Client: The target is the DNA/RNA-binding protein Alba from Sulfolobus acidocaldarius: MSSGATPSNVVLVGKKPVMNYVLAALTLLNQGVSEITIKARGRAISKAVDTVEIVRNRFLPDKIEVKEIRIGSQVVTSQDGRQSRVSTIEIGIRKKA

The starting design is a 64-residue minibinder: SAEELRRMRREYERLFDRSAETMREVRRLKREGREREARETFRAFQRLLAYTRRFGAEVEEAAQ

Co-folded model of the target and the binder:
Amino acid sequence: MSSGATPSNVVLVGKKPVMNYVLAALTLLNQGVSEITIKARGRAISKAVDTVEIVRNRFLPDKIEVKEIRIGSQVVTSQDGRQSRVSTIEIGIRKKA
Amino acid sequence: SAEELRRMRREYERLFDRSAETMREVRRLKREGREREARETFRAFQRLLAYTRRFGAEVEEAAQ
């Protein structure tokens, strides 16, 4: 038995086009991972929802369910030391049985 | 023109649908135990999806 790397089950959505994150999610699901988390903050939140919806409605219809949605906020510090609060989302999706 | 833009949008949807079909084929091959073929088909899916994304950007440019 080996103590190996734990697979990353997280797709962190940022500034790239939505299809980059769709591909990342599908790649993880194709590797046999049954559950992944789509995370985003601030303006990327809409793109995270888009990513989930494209995966489950266009690519894997009837194969994916939204398990859990968590919302929140966090304090972030810019390069000049100023702090601001940004909204966050975590969307758990998994393969249906 | 408006007609050209509508034609481009239809082509984009066809590419998107073809991408989705390719992903379904990957899943079928995996269920059949054909892992090498599934990996090859997934790479084809990745290339097709990347192309579809670039084509979509061209459609958006033409719509401006």

Consultant: All the structures and outcomes here are computed predictions, and none has been tested by experiment.

Client: Is Y12F likely to make the binder stickier toward Alba?

Consultant: No, it is predicted to be less sticky. The substitution removes a hydroxyl from an aromatic ring in the binder's first helix. Neither version has a reliable placement on the target, so contacts cannot explain the loss. The starting sequence remains the template, the best design so far, on which each substitution is made.

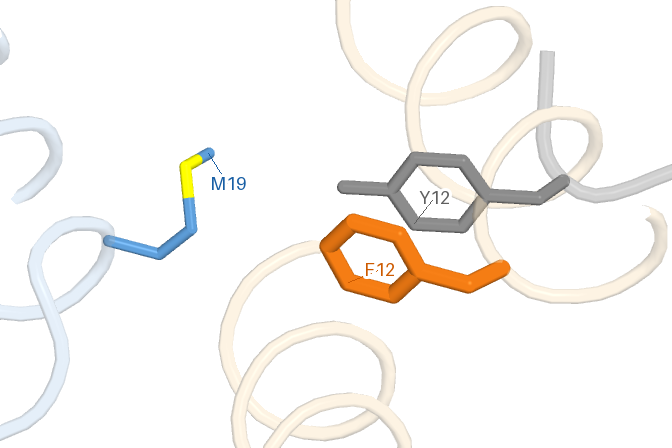
Y12F near target M19, with the old side chain gray, the new one orange and target residues blue. In every panel, a dashed line is a polar contact in that particular model; the description keeps to bonds found in a majority of the models.

Client: In what direction, if any, would K30E move binding?

Consultant: Downward, in the prediction, so K30 stays. This swaps a positive charge for a negative one in the first helix, but where the binder sits is still too uncertain to say why that hurts.

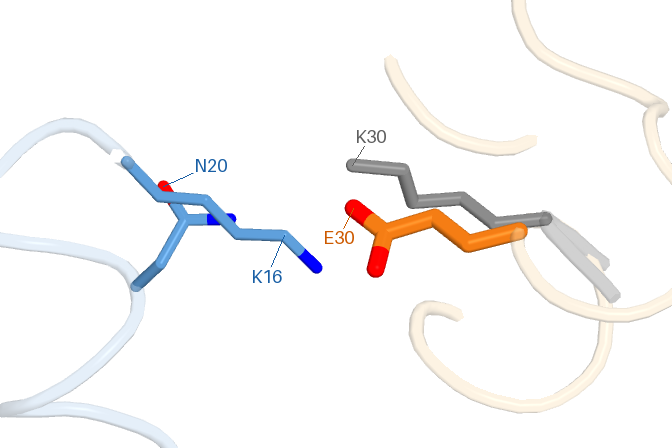
K30E with target K16 and N20, the old binder overlaid on the new pose.

Client: Suppose R24K were present. Would this be a poorer binder?

Consultant: No, it is expected to be about as good as before, and the template is unchanged. Lysine preserves the positive charge at this first-helix position, and the binder still has no well-defined place on Alba.

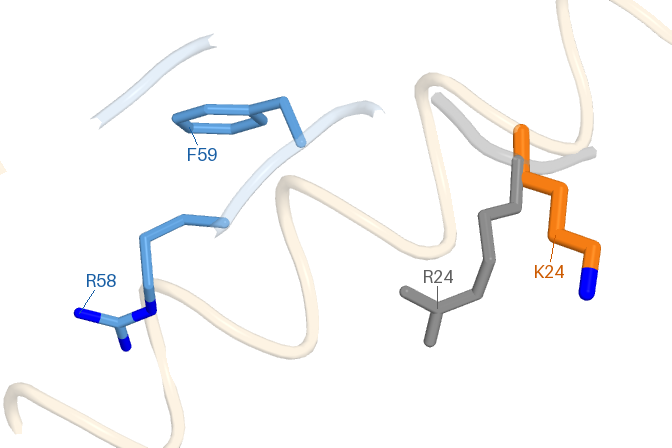
R24K with target R58 and F59.

Client: Describe the change in predicted affinity from R24E.

Consultant: Predicted affinity holds steady, so R24 stays. The arginine has no contacts that can be trusted, and the glutamate makes no consistent contact with the target. With lysine also neutral, charge here seems to matter little in this template.

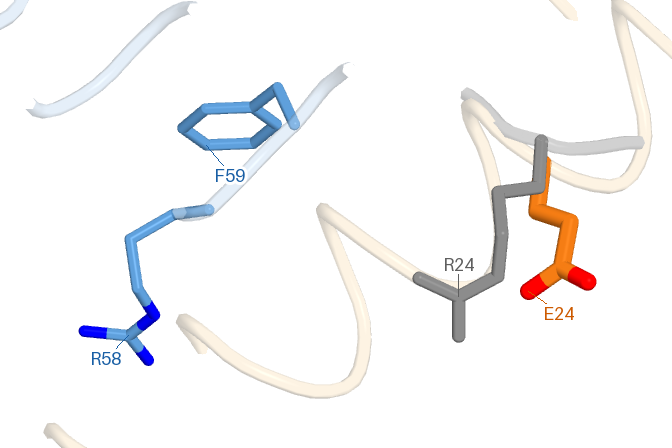
R24E with target R58 and F59.

Client: Is R53T likely to make the binder stickier?

Consultant: Yes, it is predicted to be stickier, and this design becomes the template. The previously uncertain binder now has a defined position, with T53 in its second helix resting against target P17 and M19. A short, uncharged side chain plausibly suits these nonpolar residues better than a long, charged arginine does.

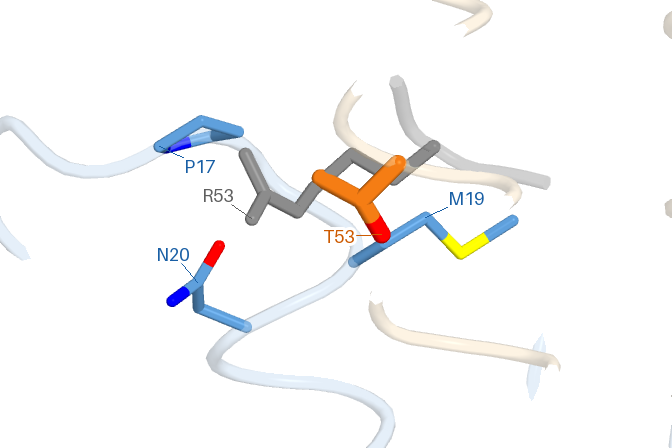
R53T with target P17, M19 and N20.

Client: Which way, if at all, would K30S move binding?

Consultant: Predicted binding moves downward, so the template keeps K30. The lysine hydrogen bonds to both the backbone and the side chain of target N30, whereas serine makes no lasting contact, probably because it is too short. Some packing appears elsewhere, but binder D17 loses its salt bridge to target R58, and binder S19 and R27 come away from target F59 and L60, respectively.

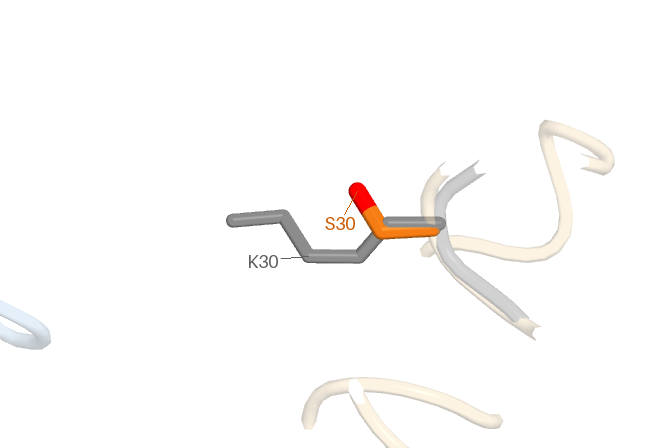
K30S, the old binder overlaid on the new pose, with no target residue near enough to draw.

Client: Suppose T53V were present. Would binding be poorer?

Consultant: Yes, it is modelled as poorer, and T53 stays. Valine has nearly the shape of threonine, with a methyl in place of the hydroxyl, and it lies against the same target P17 and M19. That suggests the hydroxyl is useful, although the contacts at this position do not show why. Farther off, binder R27 trades target K63 for K95 as a neighbor and binder R31 approaches target K63, all pairings of positive charges.

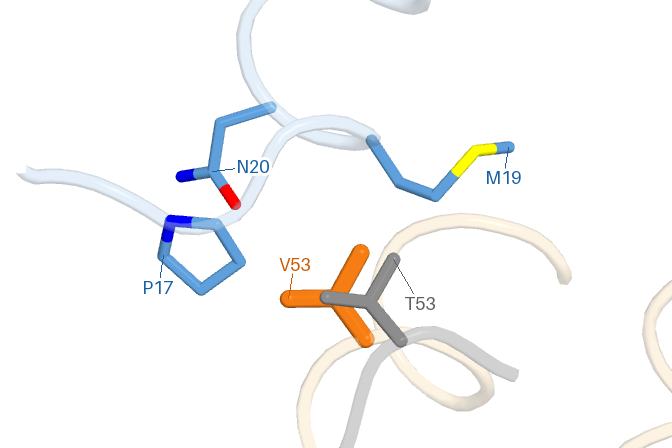
T53V with target P17, M19 and N20.

Client: What happens to predicted affinity with M23Y?

Consultant: It rises sharply, and the template becomes R53T+M23Y. In the first helix, methionine touches only target L60. Tyrosine lies against target L26, F59 and L60 and hydrogen bonds to the backbone of L26. Next door, binder R24 gains hydrogen bonds to the backbone of target R58 and F59. The broad ring probably covers this hydrophobic patch more fully than the slender methionine can.

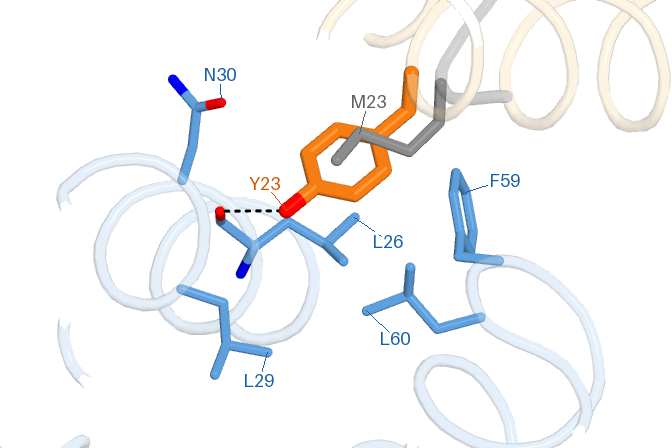
M23Y with target L26, L29, N30, F59 and L60.

Client: Would F42K be likely to make the binder stickier?

Consultant: No, it is predicted to be far less sticky, so F42 stays. This second-helix ring sits against target T27 and N30, while lysine only grazes N30. The binder shifts, bringing its Y12 onto target M19 and N20, but its Y23 leaves target L26 and its E13 loses a salt bridge to target R58. A flexible, charged chain apparently cannot replace the ring's packing surface.

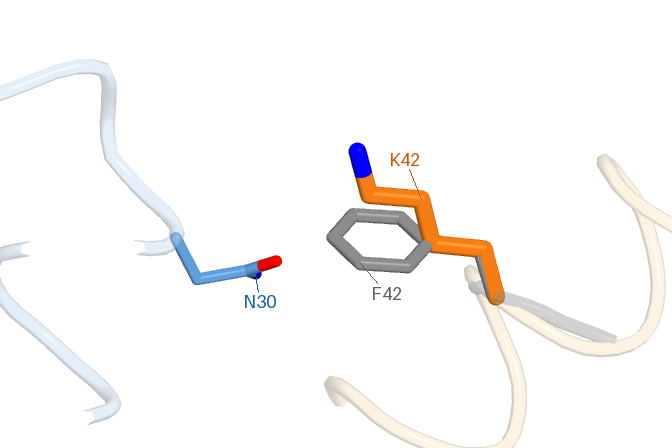
F42K with target N30, the old binder overlaid on the new pose.

Client: In what direction, if any, would L49G move binding?

Consultant: Slightly upward in the prediction, making the template R53T+M23Y+L49G. Leucine in the second helix presses on target M19 and L23, which glycine hardly reaches. Other contacts form, however: binder F45 meets target L26, binder S19 meets target F59, and binder K30 hydrogen bonds to the target N30 side chain. Removing bulk may let the neighbors settle better, though binder R24 loses its bond to target F59 and binder T53 leaves target M19.

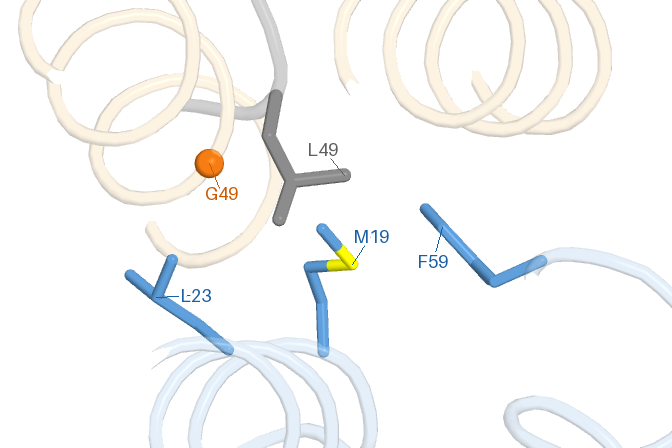
L49G with target M19, L23 and F59.

Client: Suppose the design carried S19Y. Would it be a poorer binder?

Consultant: Yes, a much poorer one is predicted, and S19 stays. Serine in the first helix touches target F59, and tyrosine reaches target M19 as well. But on the binder's second helix, F45 loses target F59, T52 loses target M19, and T53 loses its hydrogen bond to the target N20 backbone. The large ring seems to gain its contact by crowding out others.

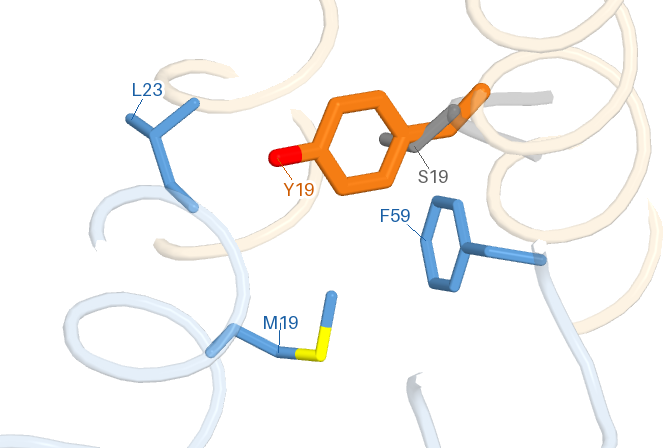
S19Y with target M19, L23 and F59.

Client: Describe the change in predicted affinity from F45Y.

Consultant: Predicted affinity falls steeply, so the template keeps F45. From the second helix, phenylalanine contacts target M19, L23, L26 and F59. Tyrosine keeps all but M19, and binder F16 loses target F59. The likely difficulty is the added hydroxyl, since a polar group is costly to bury among hydrophobic side chains.

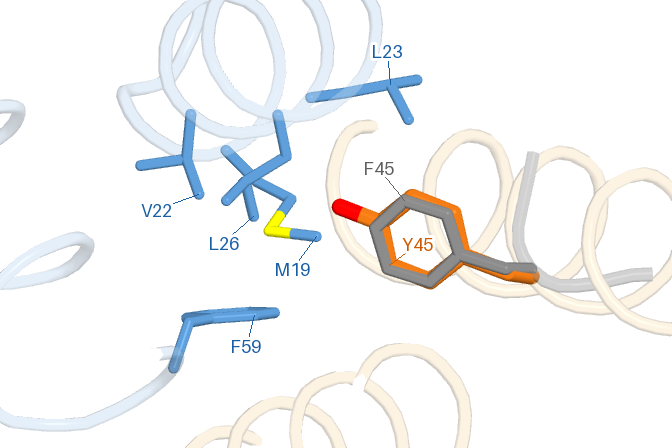
F45Y with target M19, V22, L23, L26 and F59.

Client: Is F42L likely to make the binder stickier?

Consultant: No, it is expected to be far less sticky, and F42 stays again. Leucine gives up the ring's packing against target T27 and only brushes target N30. Binder Y23 and K30 lose their hydrogen bonds to the target backbone, and binder F45 parts from target L26. A new salt bridge from binder E60 to target K47 does not compensate. Since both leucine and lysine fare badly, the ring's size and flat shape probably matter beyond simple hydrophobicity.

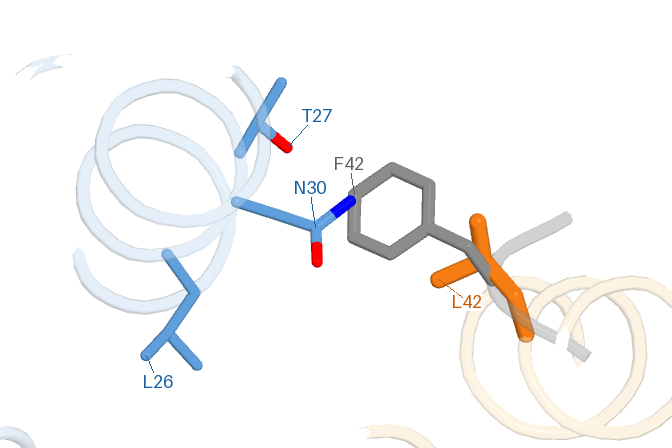
F42L with target L26, T27 and N30.

Client: Which way, if at all, would D17E move binding?

Consultant: Neither way; computed binding stays put, as does the template. Both acids form a salt bridge from the first helix to target R58, whose flexible side chain can presumably accommodate the extra length. Binder Y23 loses its hydrogen bond to target L26 at no evident net cost.

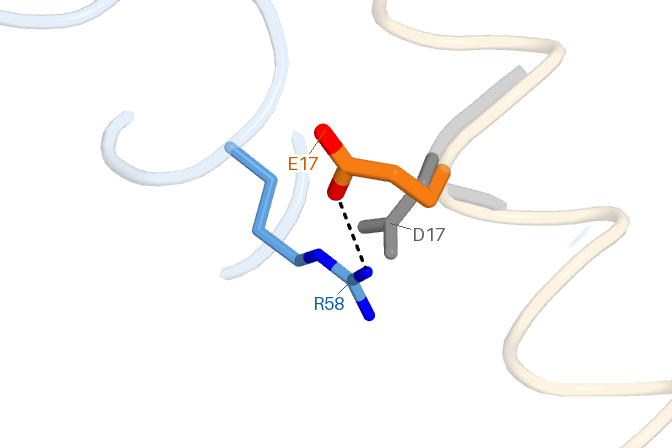
D17E with target R58.

Client: Suppose Q46M were present. Would this become a poorer binder?

Consultant: No, it is predicted to be about as good, and Q46 stays. Glutamine and methionine alike only skim target L23 and T27 from the second helix, so a more hydrophobic side chain seems to have little to gain here.

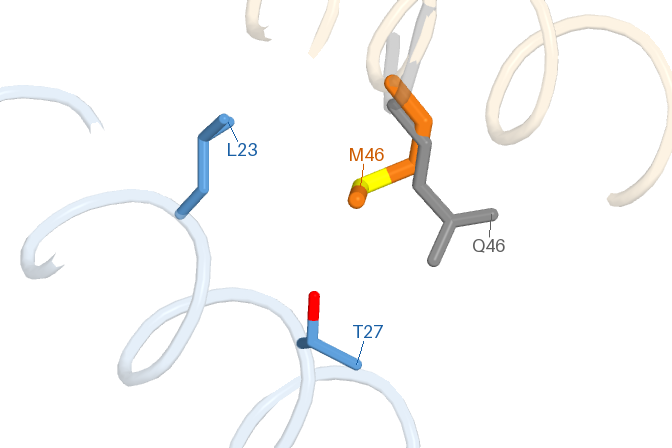
Q46M with target L23 and T27.

Client: How does predicted affinity change with F45V?

Consultant: It holds steady, and the template keeps F45. Valine gives up the ring's packing against target M19, L23, L26 and F59, leaving only a light touch on L23. Binder F16 picks up target V18 but loses target F59, and the contacts do not really explain the tolerance. Set beside F45Y, this suggests that the position accepts a smaller nonpolar side chain more readily than an added hydroxyl.

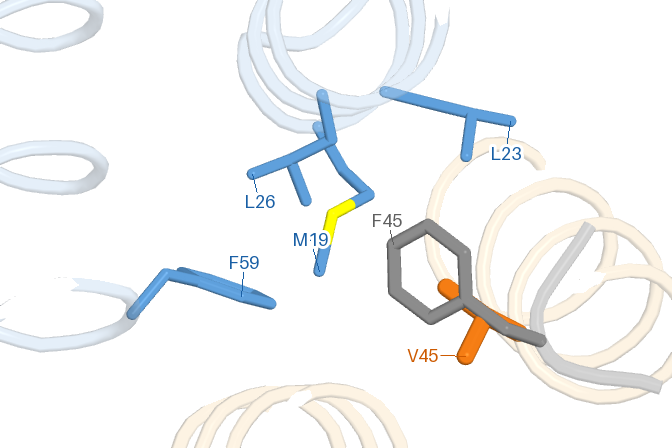
F45V with target M19, L23, L26 and F59.

Client: Which design is best overall?

Consultant: R53T+M23Y+L49G, which is predicted to bind far better than the start and has a confidently modelled interface. Its sequence is: SAEELRRMRREYERLFDRSAETYREVRRLKREGREREARETFRAFQRLGAYTTRFGAEVEEAAQ

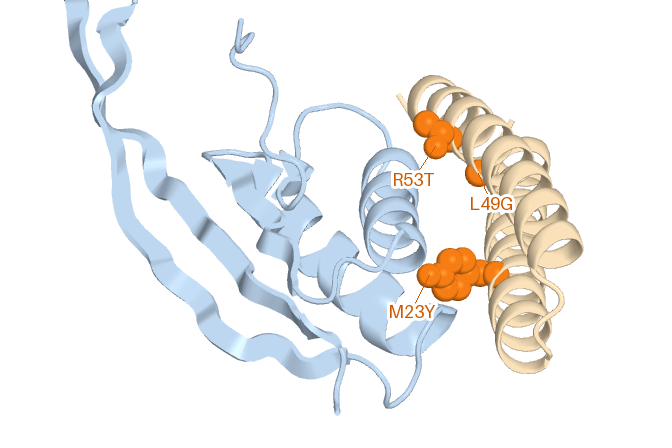
The whole final complex, with the target pale blue, the binder pale orange and the side chains changed from the start as orange spheres.

Client: What does this target want from a binder?

Consultant: The predictions favor covering Alba's hydrophobic patch of M19, L23, L26, F59 and L60, with polar contacts around it. On the binder, the strongest cases are tyrosine at 23, against target L26, F59 and L60, and phenylalanine at 42, against target T27 and N30. Binder F16 also lies across target M19, I54, R58 and F59, though no substitution tests it.

Around the patch, they favor threonine at binder position 53, which fits beside target P17 and hydrogen bonds to the target N20 backbone, and lysine at binder position 30, long enough to reach target N30. Binder E13 and D17 pair with target R58, and either acid serves at 17.

Within the binder's contact face, they favor keeping position 19 small and, slightly, glycine over leucine at 49, while 45 can be phenylalanine or valine. They disfavor tyrosine at 19 or 45, leucine or lysine at 42, serine or glutamate at 30, and arginine or valine at 53. Phenylalanine at 12 is also disfavored in the starting design, for no clear reason.